# Shaping a minibinder against an Imm-5-like domain

A lone methionine sits in a loop among the histidines and arginines of the site studied here. The target is an Imm-5-like domain-containing protein from Actinomycetes, and the sequence may cover just one domain.

Target: MIPTPDVPATSNPNPTDLTLSEEHRKELIGWAARCVARLLPIFHQHRPADQRLDEALAAVEKFQDNTFSVGQMRTLAFGCHAAARDCTNAQAKAVARACGQAIAIAHMGGHARNLARYTRQALADPSEELAWQREQLPSHLQDYVYRT

Starting minibinder, 74 residues: LERMIAKILSELPPGSEVLDQFLFPRPGRTIVVLRVELADGIEWVLRATIYREGKNERYEFQSAERYEDVLARQ

Co-folded model of the target and the binder:
């Protein structure tokens, strides 16, 4: 079945592969929130009364100013994934998943690396949007997000 | 590499959905961390290593934990 032994250190990811300073996470989550906000109309087209993504995106500034904790942001990210489970439309689901990933950056910057995948799932022709997302990312975070 | 990830995913129960996928390249291998939602809504963090030996690839499953348990340790 599923093993649970002690995992050797060499099988664990390097901590610097996934972690960023809090200041860099605040920059990165801001970028991710802007990316998701452009996709948000797709979600509302199919879920017009569902405010869970809106609430999560609105919380980003509160995380950046230390009003909200990592734990509060994590709870909001779970709300986004719950919203995704309620979607029957694949594009709207992808937007909700992208939102959950964006908010999860508060505790781990590596979640930003999944944003492009969900953008591709949300759009029939994603190339211009993906280029815009890359252009908007601060230059010092480019290798972190797009190097895989 | 994509083929090996697909093989890893094929061992999951039907209805599983990948929420996070992290790849960490290393000499001769790639460490894979997946967060997966099962059909019942329970989320798991799976760890595996994909080894590349010449043209051959194989994987070794390392661990699986419920995401709730990972978060509780923080």
């Amino acid at each position: 079945m599923i093993p649970t032994p002690d995992v050797p250190a060499t099988s664990n990811p390097n901590p610097t592969d996934l972690t960023l300073s809090e200041e860099h996470r605040k920059e990165l989550i801001g970028w991710a929130a802007r990316c998701v906000a452009r996709l948000l109309p797709i979600f509302h087209q199919h879920r017009p009364a569902d405010q869970r993504l809106d609430e999560a995106l609105a919380a980003v500034e509160k995380f950046q100013d230390n009003t909200f904790s990592v734990g509060q942001m994590r709870t909001l990210a779970f709300g986004c994934h719950a919203a995704a489970r309620d979607c029957t439309n694949a594009q709207a689901k992808a937007v909700a998943r992208a939102c959950g990933q964006a908010i999860a950056i508060a505790h781990m910057g590596g979640h930003a690396r999944n944003l492009a995948r969900y953008t591709r799932q949300a759009l029939a022709d994603p190339s211009e949007e993906l280029a815009w997302q890359r252009e908007q990312l601060p230059s010092h975070l480019q290798d972190y997000v797009y190097r895989t | 590499l994509e083929r090996m990830i697909a093989k890893i995913l094929s061992e999951l129960p039907p209805g599983s959905e990948v929420l996070d996928q992290f790849l960490f390249p290393r000499p001769g291998r790639t460490i894979v961390v997946l967060r997966v939602e099962l059909a019942d809504g329970i989320e798991w963090v799976l760890r595996a290593t994909i080894y590349r030996e010449g043209k051959n690839e194989r994987y070794e499953f390392q661990s699986a934990e419920r995401y709730e348990d990972v978060l509780a340790r923080q």

Every structure and every verdict on binding here is computed, with nothing measured. Mutations always refer to the binder, and each design is built from and compared with the running best. At first that is the starting design, which the model cannot place on the target with confidence.

## Design 1

The combination p.Glu17Trp/p.Leu19Val/p.Val33Leu/p.Gln62Val ranks lower than the start. It makes polar positions on strands 1 and 4 hydrophobic and resizes aliphatic side chains on strands 1 and 2. Neither sequence docks reliably, so contacts cannot explain the difference.

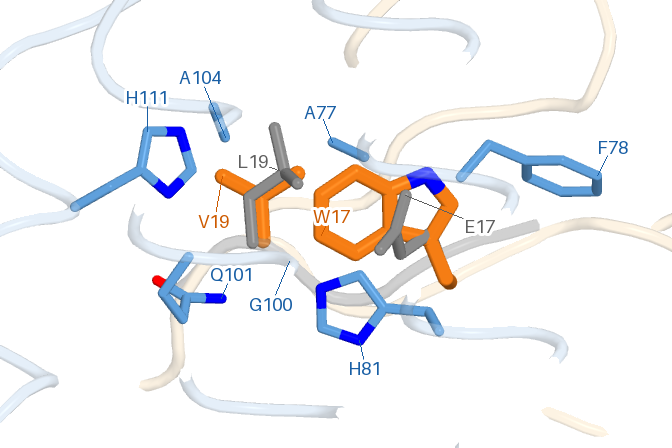
Mutations p.Leu19Val/p.Glu17Trp near target His81 and Gln101, with the old binder overlaid on the new pose (old side chains gray, new orange, target blue). The close-ups each come from a single predicted structure, whose polar contacts are dashed; the text follows the consensus of the predictions, so the two can differ.

## Design 2

With p.Asp20Gln/p.Phe22Gln/p.Tyr67Val/p.Gln74Trp, predicted affinity is lower. Strand 1 loses a charge and a ring, helix 2 loses a ring, and the C-terminus gains one. Placement remains uncertain, and the start stays the running best.

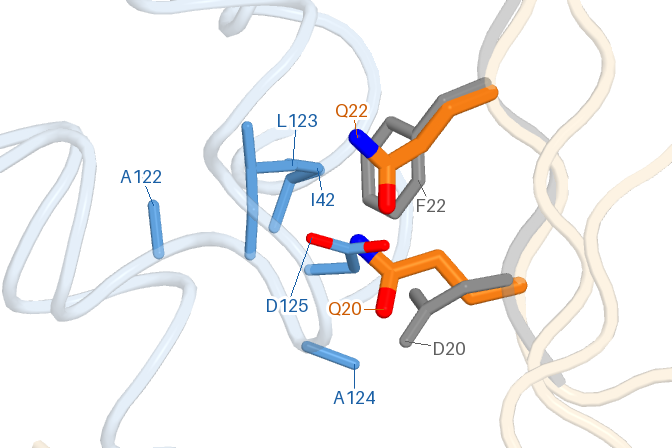
Mutations p.Phe22Gln/p.Asp20Gln near target Ile42 and Leu123, with the old binder overlaid on the new pose.

## Design 3

The set p.Asp20Asn/p.Phe24Tyr/p.Ser63Tyr is predicted to diminish binding. It neutralizes an acid on strand 1 and puts tyrosines on strands 1 and 4. There is still no dependable interface to interpret, and the mutations are dropped.

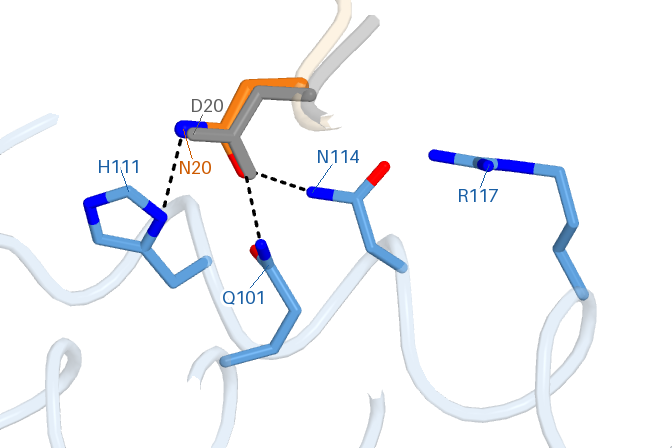
Mutation p.Asp20Asn beside target His111, Asn114 and Arg117.

## Design 4

Carrying p.Phe22Gln/p.Arg35Glu/p.Phe61Gln/p.Leu71Phe, the design is more likely to bind, by the model, and becomes the running best. A defined complex appears. Binder Gln22, on strand 1, hydrogen-bonds to target Arg113 and the Gly110 backbone, bonds a phenylalanine side chain cannot form. On strand 2, binder Glu35 hydrogen-bonds to target His111, replacing a positive charge that may suit this basic site poorly.

On helix 2, binder Phe71 rests against target Val70, Arg74 and His107, while binder Gln61 on strand 4 makes no lasting contact. No single mutation can take the credit, and p.Phe22Gln is also part of the lower-ranked design 2.

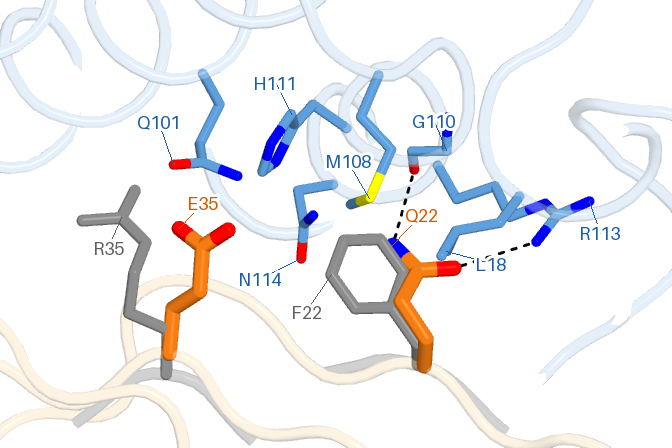
Mutations p.Phe22Gln/p.Arg35Glu with target Gly110, His111 and Arg113.

## Design 5

Adding p.Phe24Tyr/p.Gln62Lys/p.Tyr67Leu is predicted to destabilize the complex. In the running best, binder Phe24 lies against target Pro13, Asp17 and Leu18, and binder Gln62 touches target Val7. Binder Tyr67 leans on target Arg74 and Phe78 and hydrogen-bonds to His107. The variant has no settled placement. Leucine's inability to make that bond may contribute, but the effects cannot be separated.

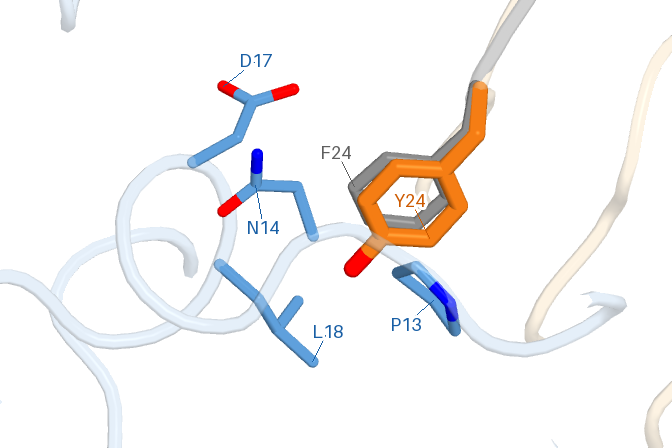
Mutation p.Phe24Tyr overlaid on the earlier pose, near target Pro13, Asp17 and Leu18.

## Design 6

The single mutation p.Leu71Phe from design 4 gives way here to p.Phe71Ser, and the design ranks far lower. The ring that covers target Val70, Arg74 and His107 is gone, and docking becomes uncertain. Serine is probably too small and polar for this patch.

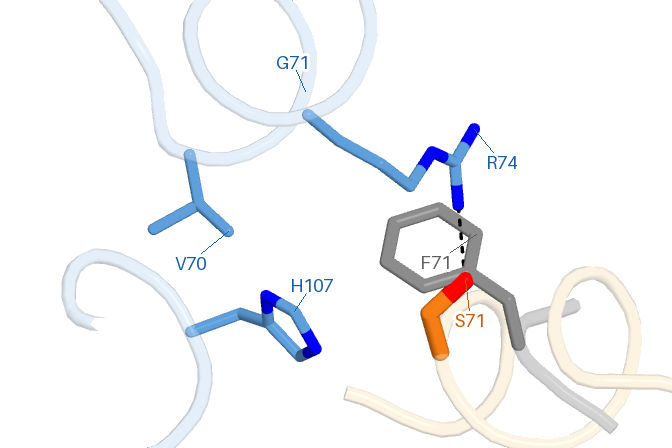
Mutation p.Phe71Ser facing target Val70, Arg74 and His107.

## Design 7

With p.Tyr67Glu, predicted affinity is higher, and the mutation is carried forward. This helix 2 position trades its packing against target Arg74 and Phe78, and its hydrogen bond to His107, for a salt bridge with Arg74. Pairing with the arginine's charge appears to be worth more than covering it with a ring.

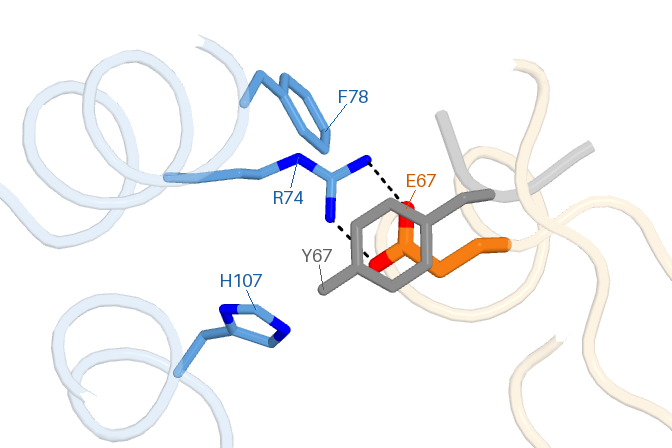
Mutation p.Tyr67Glu beside target Arg74, Phe78 and His107.

## Design 8

The p.Gln22His variant is much less likely to bind, by the model. Binder Gln22 touches target Leu18 and hydrogen-bonds to Arg113 and the Gly110 backbone, whereas the histidine variant cannot be placed reliably. Histidine can also donate and accept hydrogen bonds, so glutamine's reach and flexibility are probably what matter.

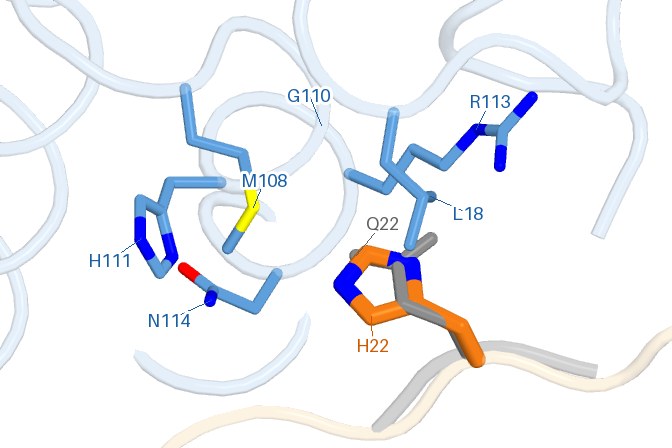
Mutation p.Gln22His among target Leu18, Gly110 and Arg113.

## Design 9

The mutation p.Glu35Phe is predicted to boost binding and joins the running best. By now binder Glu35 only grazes target Met108 and His111, while phenylalanine packs against both. Methionine and histidine are good partners for an aromatic ring, which plausibly explains the gain.

Helix 2 adjusts as well. Binder Glu67 gains contact with target Phe78 and a hydrogen bond to His107, and binder Phe71 exchanges target Val70 for Met108.

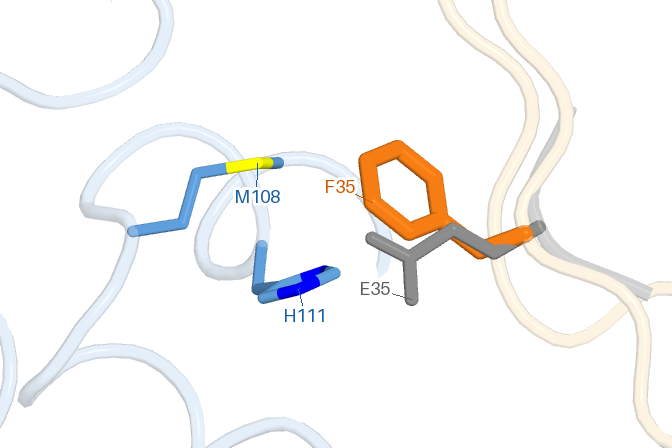
Mutation p.Glu35Phe next to target Met108 and His111.

## Design 10

Predicted affinity with p.Glu17Asp/p.Gln22Glu/p.Phe24Tyr/p.Phe71Leu is far lower, and no clear complex forms. Binder Glu17 normally pairs with target Lys93 and Arg97, which the shorter aspartate may not reach. Glutamate at binder position 22 lacks the amide hydrogens to donate to the target backbone. The packing residues at binder positions 24 and 71 change too, so the cause stays open.

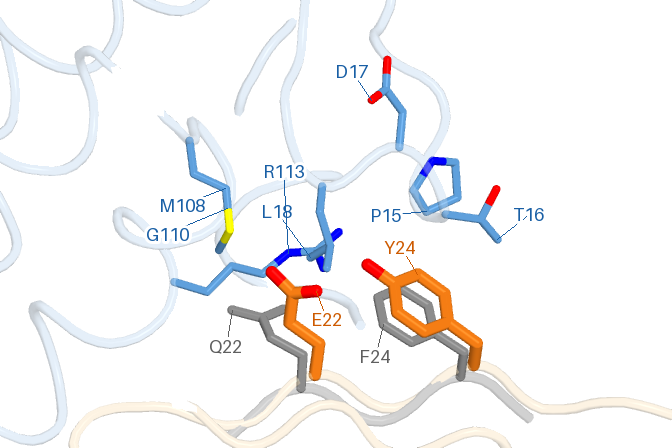
Mutations p.Gln22Glu/p.Phe24Tyr overlaid on the earlier pose, near target Leu18, Gly110 and Arg113.

## Design 11

On strand 3, p.Arg47Val ranks lower. The arginine has no persistent target contact, and valine merely brushes target Asn12, yet the binder shifts. Binder Gln22 loses target Leu18, binder Phe24 moves from target Thr16 to Asp17, and binder Val33 picks up target Pro13. The arginine may therefore support the interface indirectly.

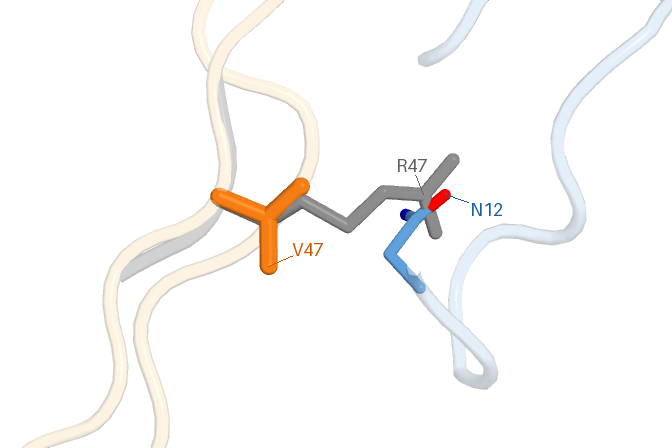
Mutation p.Arg47Val near target Asn12, with the old binder overlaid on the new pose.

## Design 12

Together, p.Val18Leu/p.Asp20Phe/p.Glu37Asp/p.Glu68Asn are predicted to diminish binding sharply, leaving no trustworthy pose. Beforehand, binder Asp20 hydrogen-bonds to target His111 and Asn114, and binder Glu37 forms salt bridges with target Arg85 and Arg97. Replacing the first with a ring and shortening the second are plausible causes. Binder Val18 bonds to target Arg117 through backbone, and binder Glu68 only skims target Arg74.

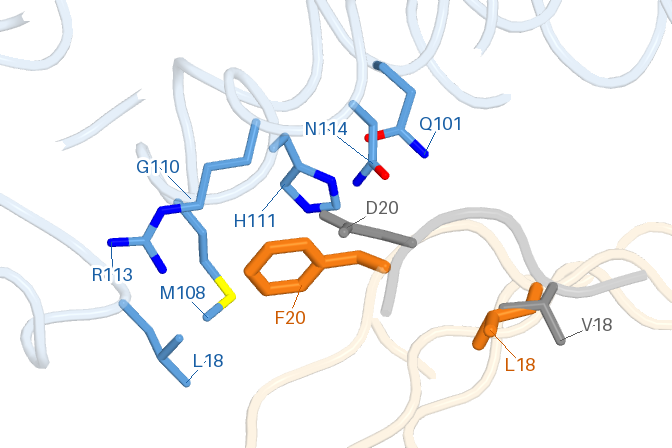
Mutations p.Asp20Phe/p.Val18Leu with target Gln101, His111 and Asn114.

## Design 13

With p.Leu19Asn alone, the design ranks far lower. Binder Leu19, on strand 1, nestles against target His81 and Arg97 and makes backbone hydrogen bonds to Arg117 and Tyr118. Asparagine is similar in size but polar, and the model no longer settles on a placement. Leucine's packing may hold this stretch of backbone in position.

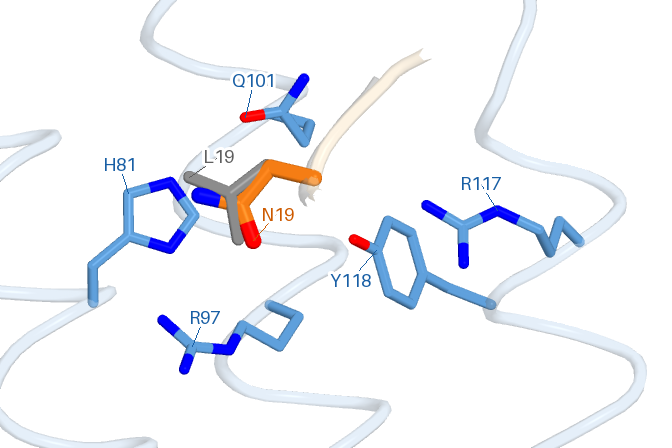
Mutation p.Leu19Asn overlaid on the earlier pose, near target His81, Arg97 and Tyr118.

## Design 14

The set p.Val18Glu/p.Leu19Met/p.Phe35Asn is predicted to destabilize the complex severely. It alters the same stretch of strand 1 and removes the ring lying on target Met108 and His111. The variant's own contacts cannot be read with confidence. Design 9 suggests that losing the ring matters, though its share is unknown.

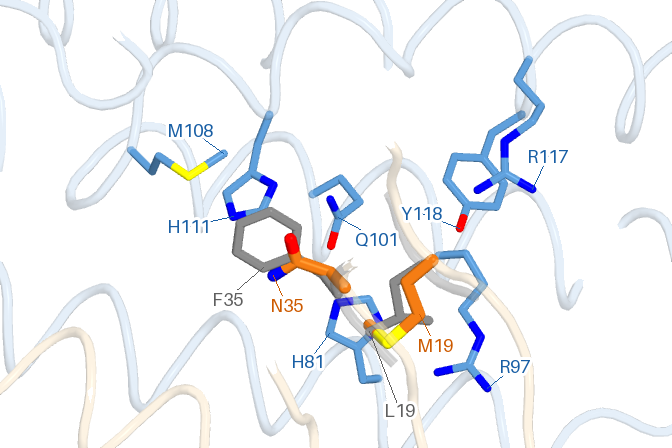
Mutations p.Leu19Met/p.Phe35Asn overlaid on the earlier pose, near target His81, Met108 and His111.

## Design 15

On its own, p.Phe24Tyr gives lower predicted affinity. Phenylalanine at this strand 1 position contacts target loop residues Thr16 and Leu18. Tyrosine keeps the threonine and adds a hydrogen bond to target Arg113, but loses the leucine. The new polar contact apparently does not repay the lost hydrophobic one.

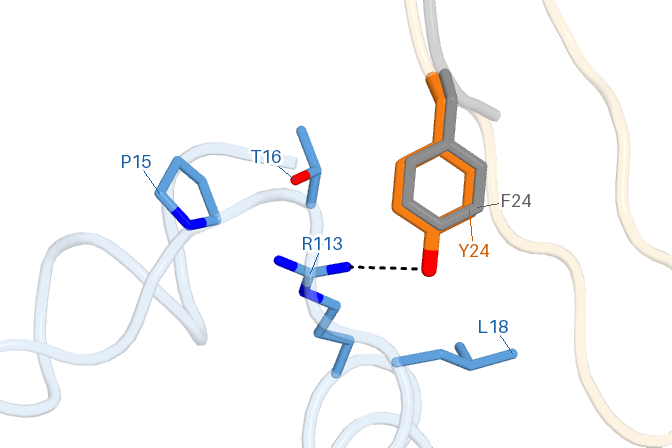
Mutation p.Phe24Tyr beside target Thr16, Leu18 and Arg113.

## Design 16

Restoring starting residues through p.Gln22Phe/p.Glu67Tyr/p.Phe71Leu makes the design less likely to bind, by the model. The binder docks differently: its Phe22 occupies target Arg74, Phe78 and His107, previously the seat of helix 2. Binder Tyr67 moves to target Thr4, Pro5, Phe78 and Arg85 and bonds to the Pro3 backbone, while binder Leu71 touches that proline. The replaced polar side chains may help specify the earlier orientation.

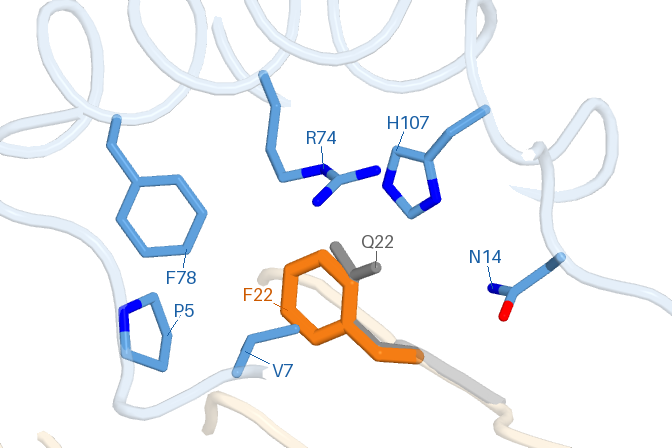
Mutation p.Gln22Phe near target Arg74, Phe78 and His107, with the old binder overlaid on the new pose.

## Design 17

For p.Gln22Tyr, predicted affinity is much lower, and the placement becomes doubtful. Despite its hydroxyl, tyrosine probably cannot fit where the slender amide links target Gly110 and Arg113. This agrees with the other rings tried at this position.

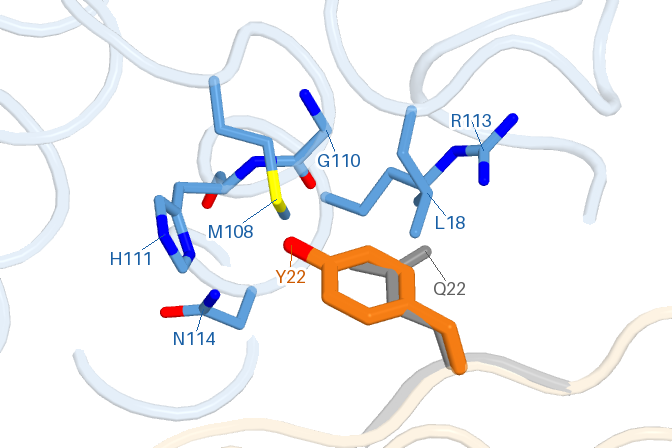
Mutation p.Gln22Tyr overlaid on the earlier pose, near target Leu18, Gly110 and Arg113.

## Design 18

The combination p.Leu23Pro/p.Gln61Leu/p.Phe71Leu is predicted to stabilize the complex and becomes the running best. On strand 1, binder Pro23 makes a backbone hydrogen bond to target Arg147, where leucine has no regular partner. Proline's rigidity may help orient that backbone. Binder Leu71 keeps target Arg74 and His107 but releases Met108, and binder position 61 still has no consistent contact.

Elsewhere, binder Leu19 gains a backbone bond to target Asn114, binder Phe35 reaches target Leu18, and binder Glu67 shifts its packing from target Phe78 to His107. The gain belongs to the set as a whole.

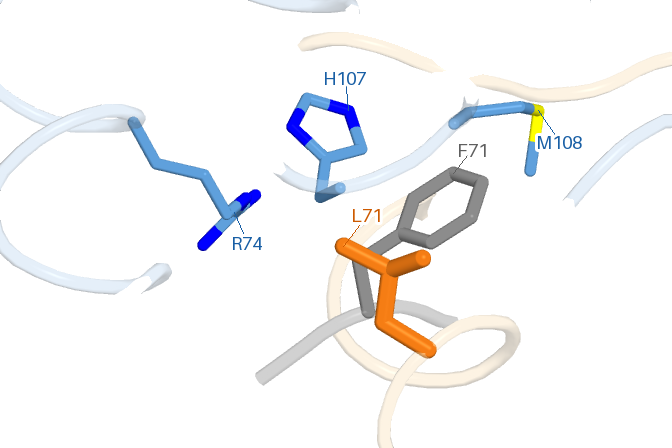
Mutation p.Phe71Leu facing target Arg74, His107 and Met108.

## Design 19

With p.Glu43Val, predicted affinity is essentially unchanged, and the mutation is not kept. On strand 3, glutamate just grazes target Phe78 and His81, and valine grazes only Phe78, as befits a peripheral position. Binder Phe35 loses target Leu18 at no evident cost.

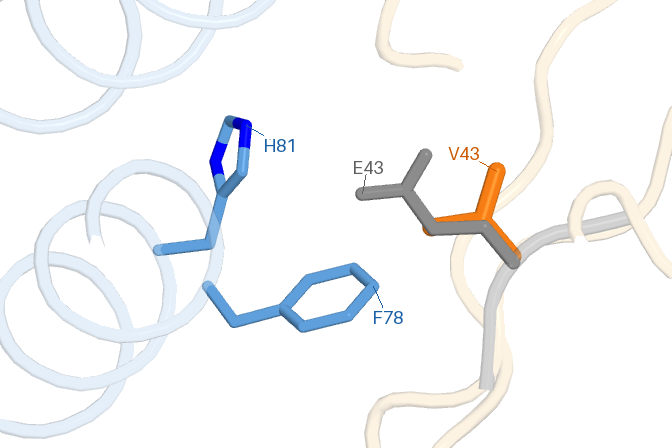
Mutation p.Glu43Val near target Phe78 and His81.

## What the target wants

Design 18 is the overall best, ranking far higher than the start, with a confidently predicted interface. Its net mutations are p.Phe22Gln/p.Leu23Pro/p.Arg35Phe/p.Phe61Leu/p.Tyr67Glu.

Final sequence: LERMIAKILSELPPGSEVLDQQPFPRPGRTIVVLFVELADGIEWVLRATIYREGKNERYELQSAEREEDVLARQ

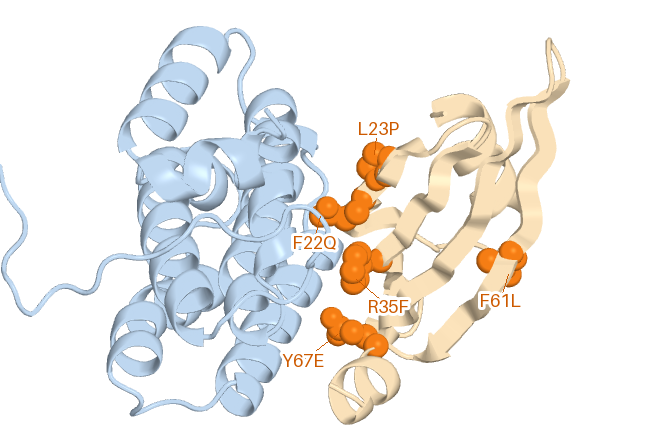
The final complex, with the target pale blue, the binder pale orange and side chains that differ from the start as orange spheres.

The predictions favor glutamates facing the target's basic residues: binder Glu17 with target Lys93 and Arg97, binder Glu37 with target Arg85 and Arg97, and binder Glu67 with target Arg74. Along strand 1, they favor glutamine at position 22 for target Gly110 and Arg113, supported by binder Asp20 at target His111 and by backbone bonds from binder Leu19 and Pro23.

They also favor hydrophobic side chains between these polar anchors: binder Leu19 against target His81, binder Phe24 and Val33 against target Leu18, and binder Phe35 against target Met108 and His111. Leucine or phenylalanine at binder position 71 covers target Arg74 and His107.

The clearest things to avoid in the binder, by the model, are rings at position 22, asparagine at 19 and serine at 71. Tyrosine at 24 and valine at 47 carry smaller predicted costs, although the first adds a hydrogen bond and the second replaces a residue with no lasting hold on the target.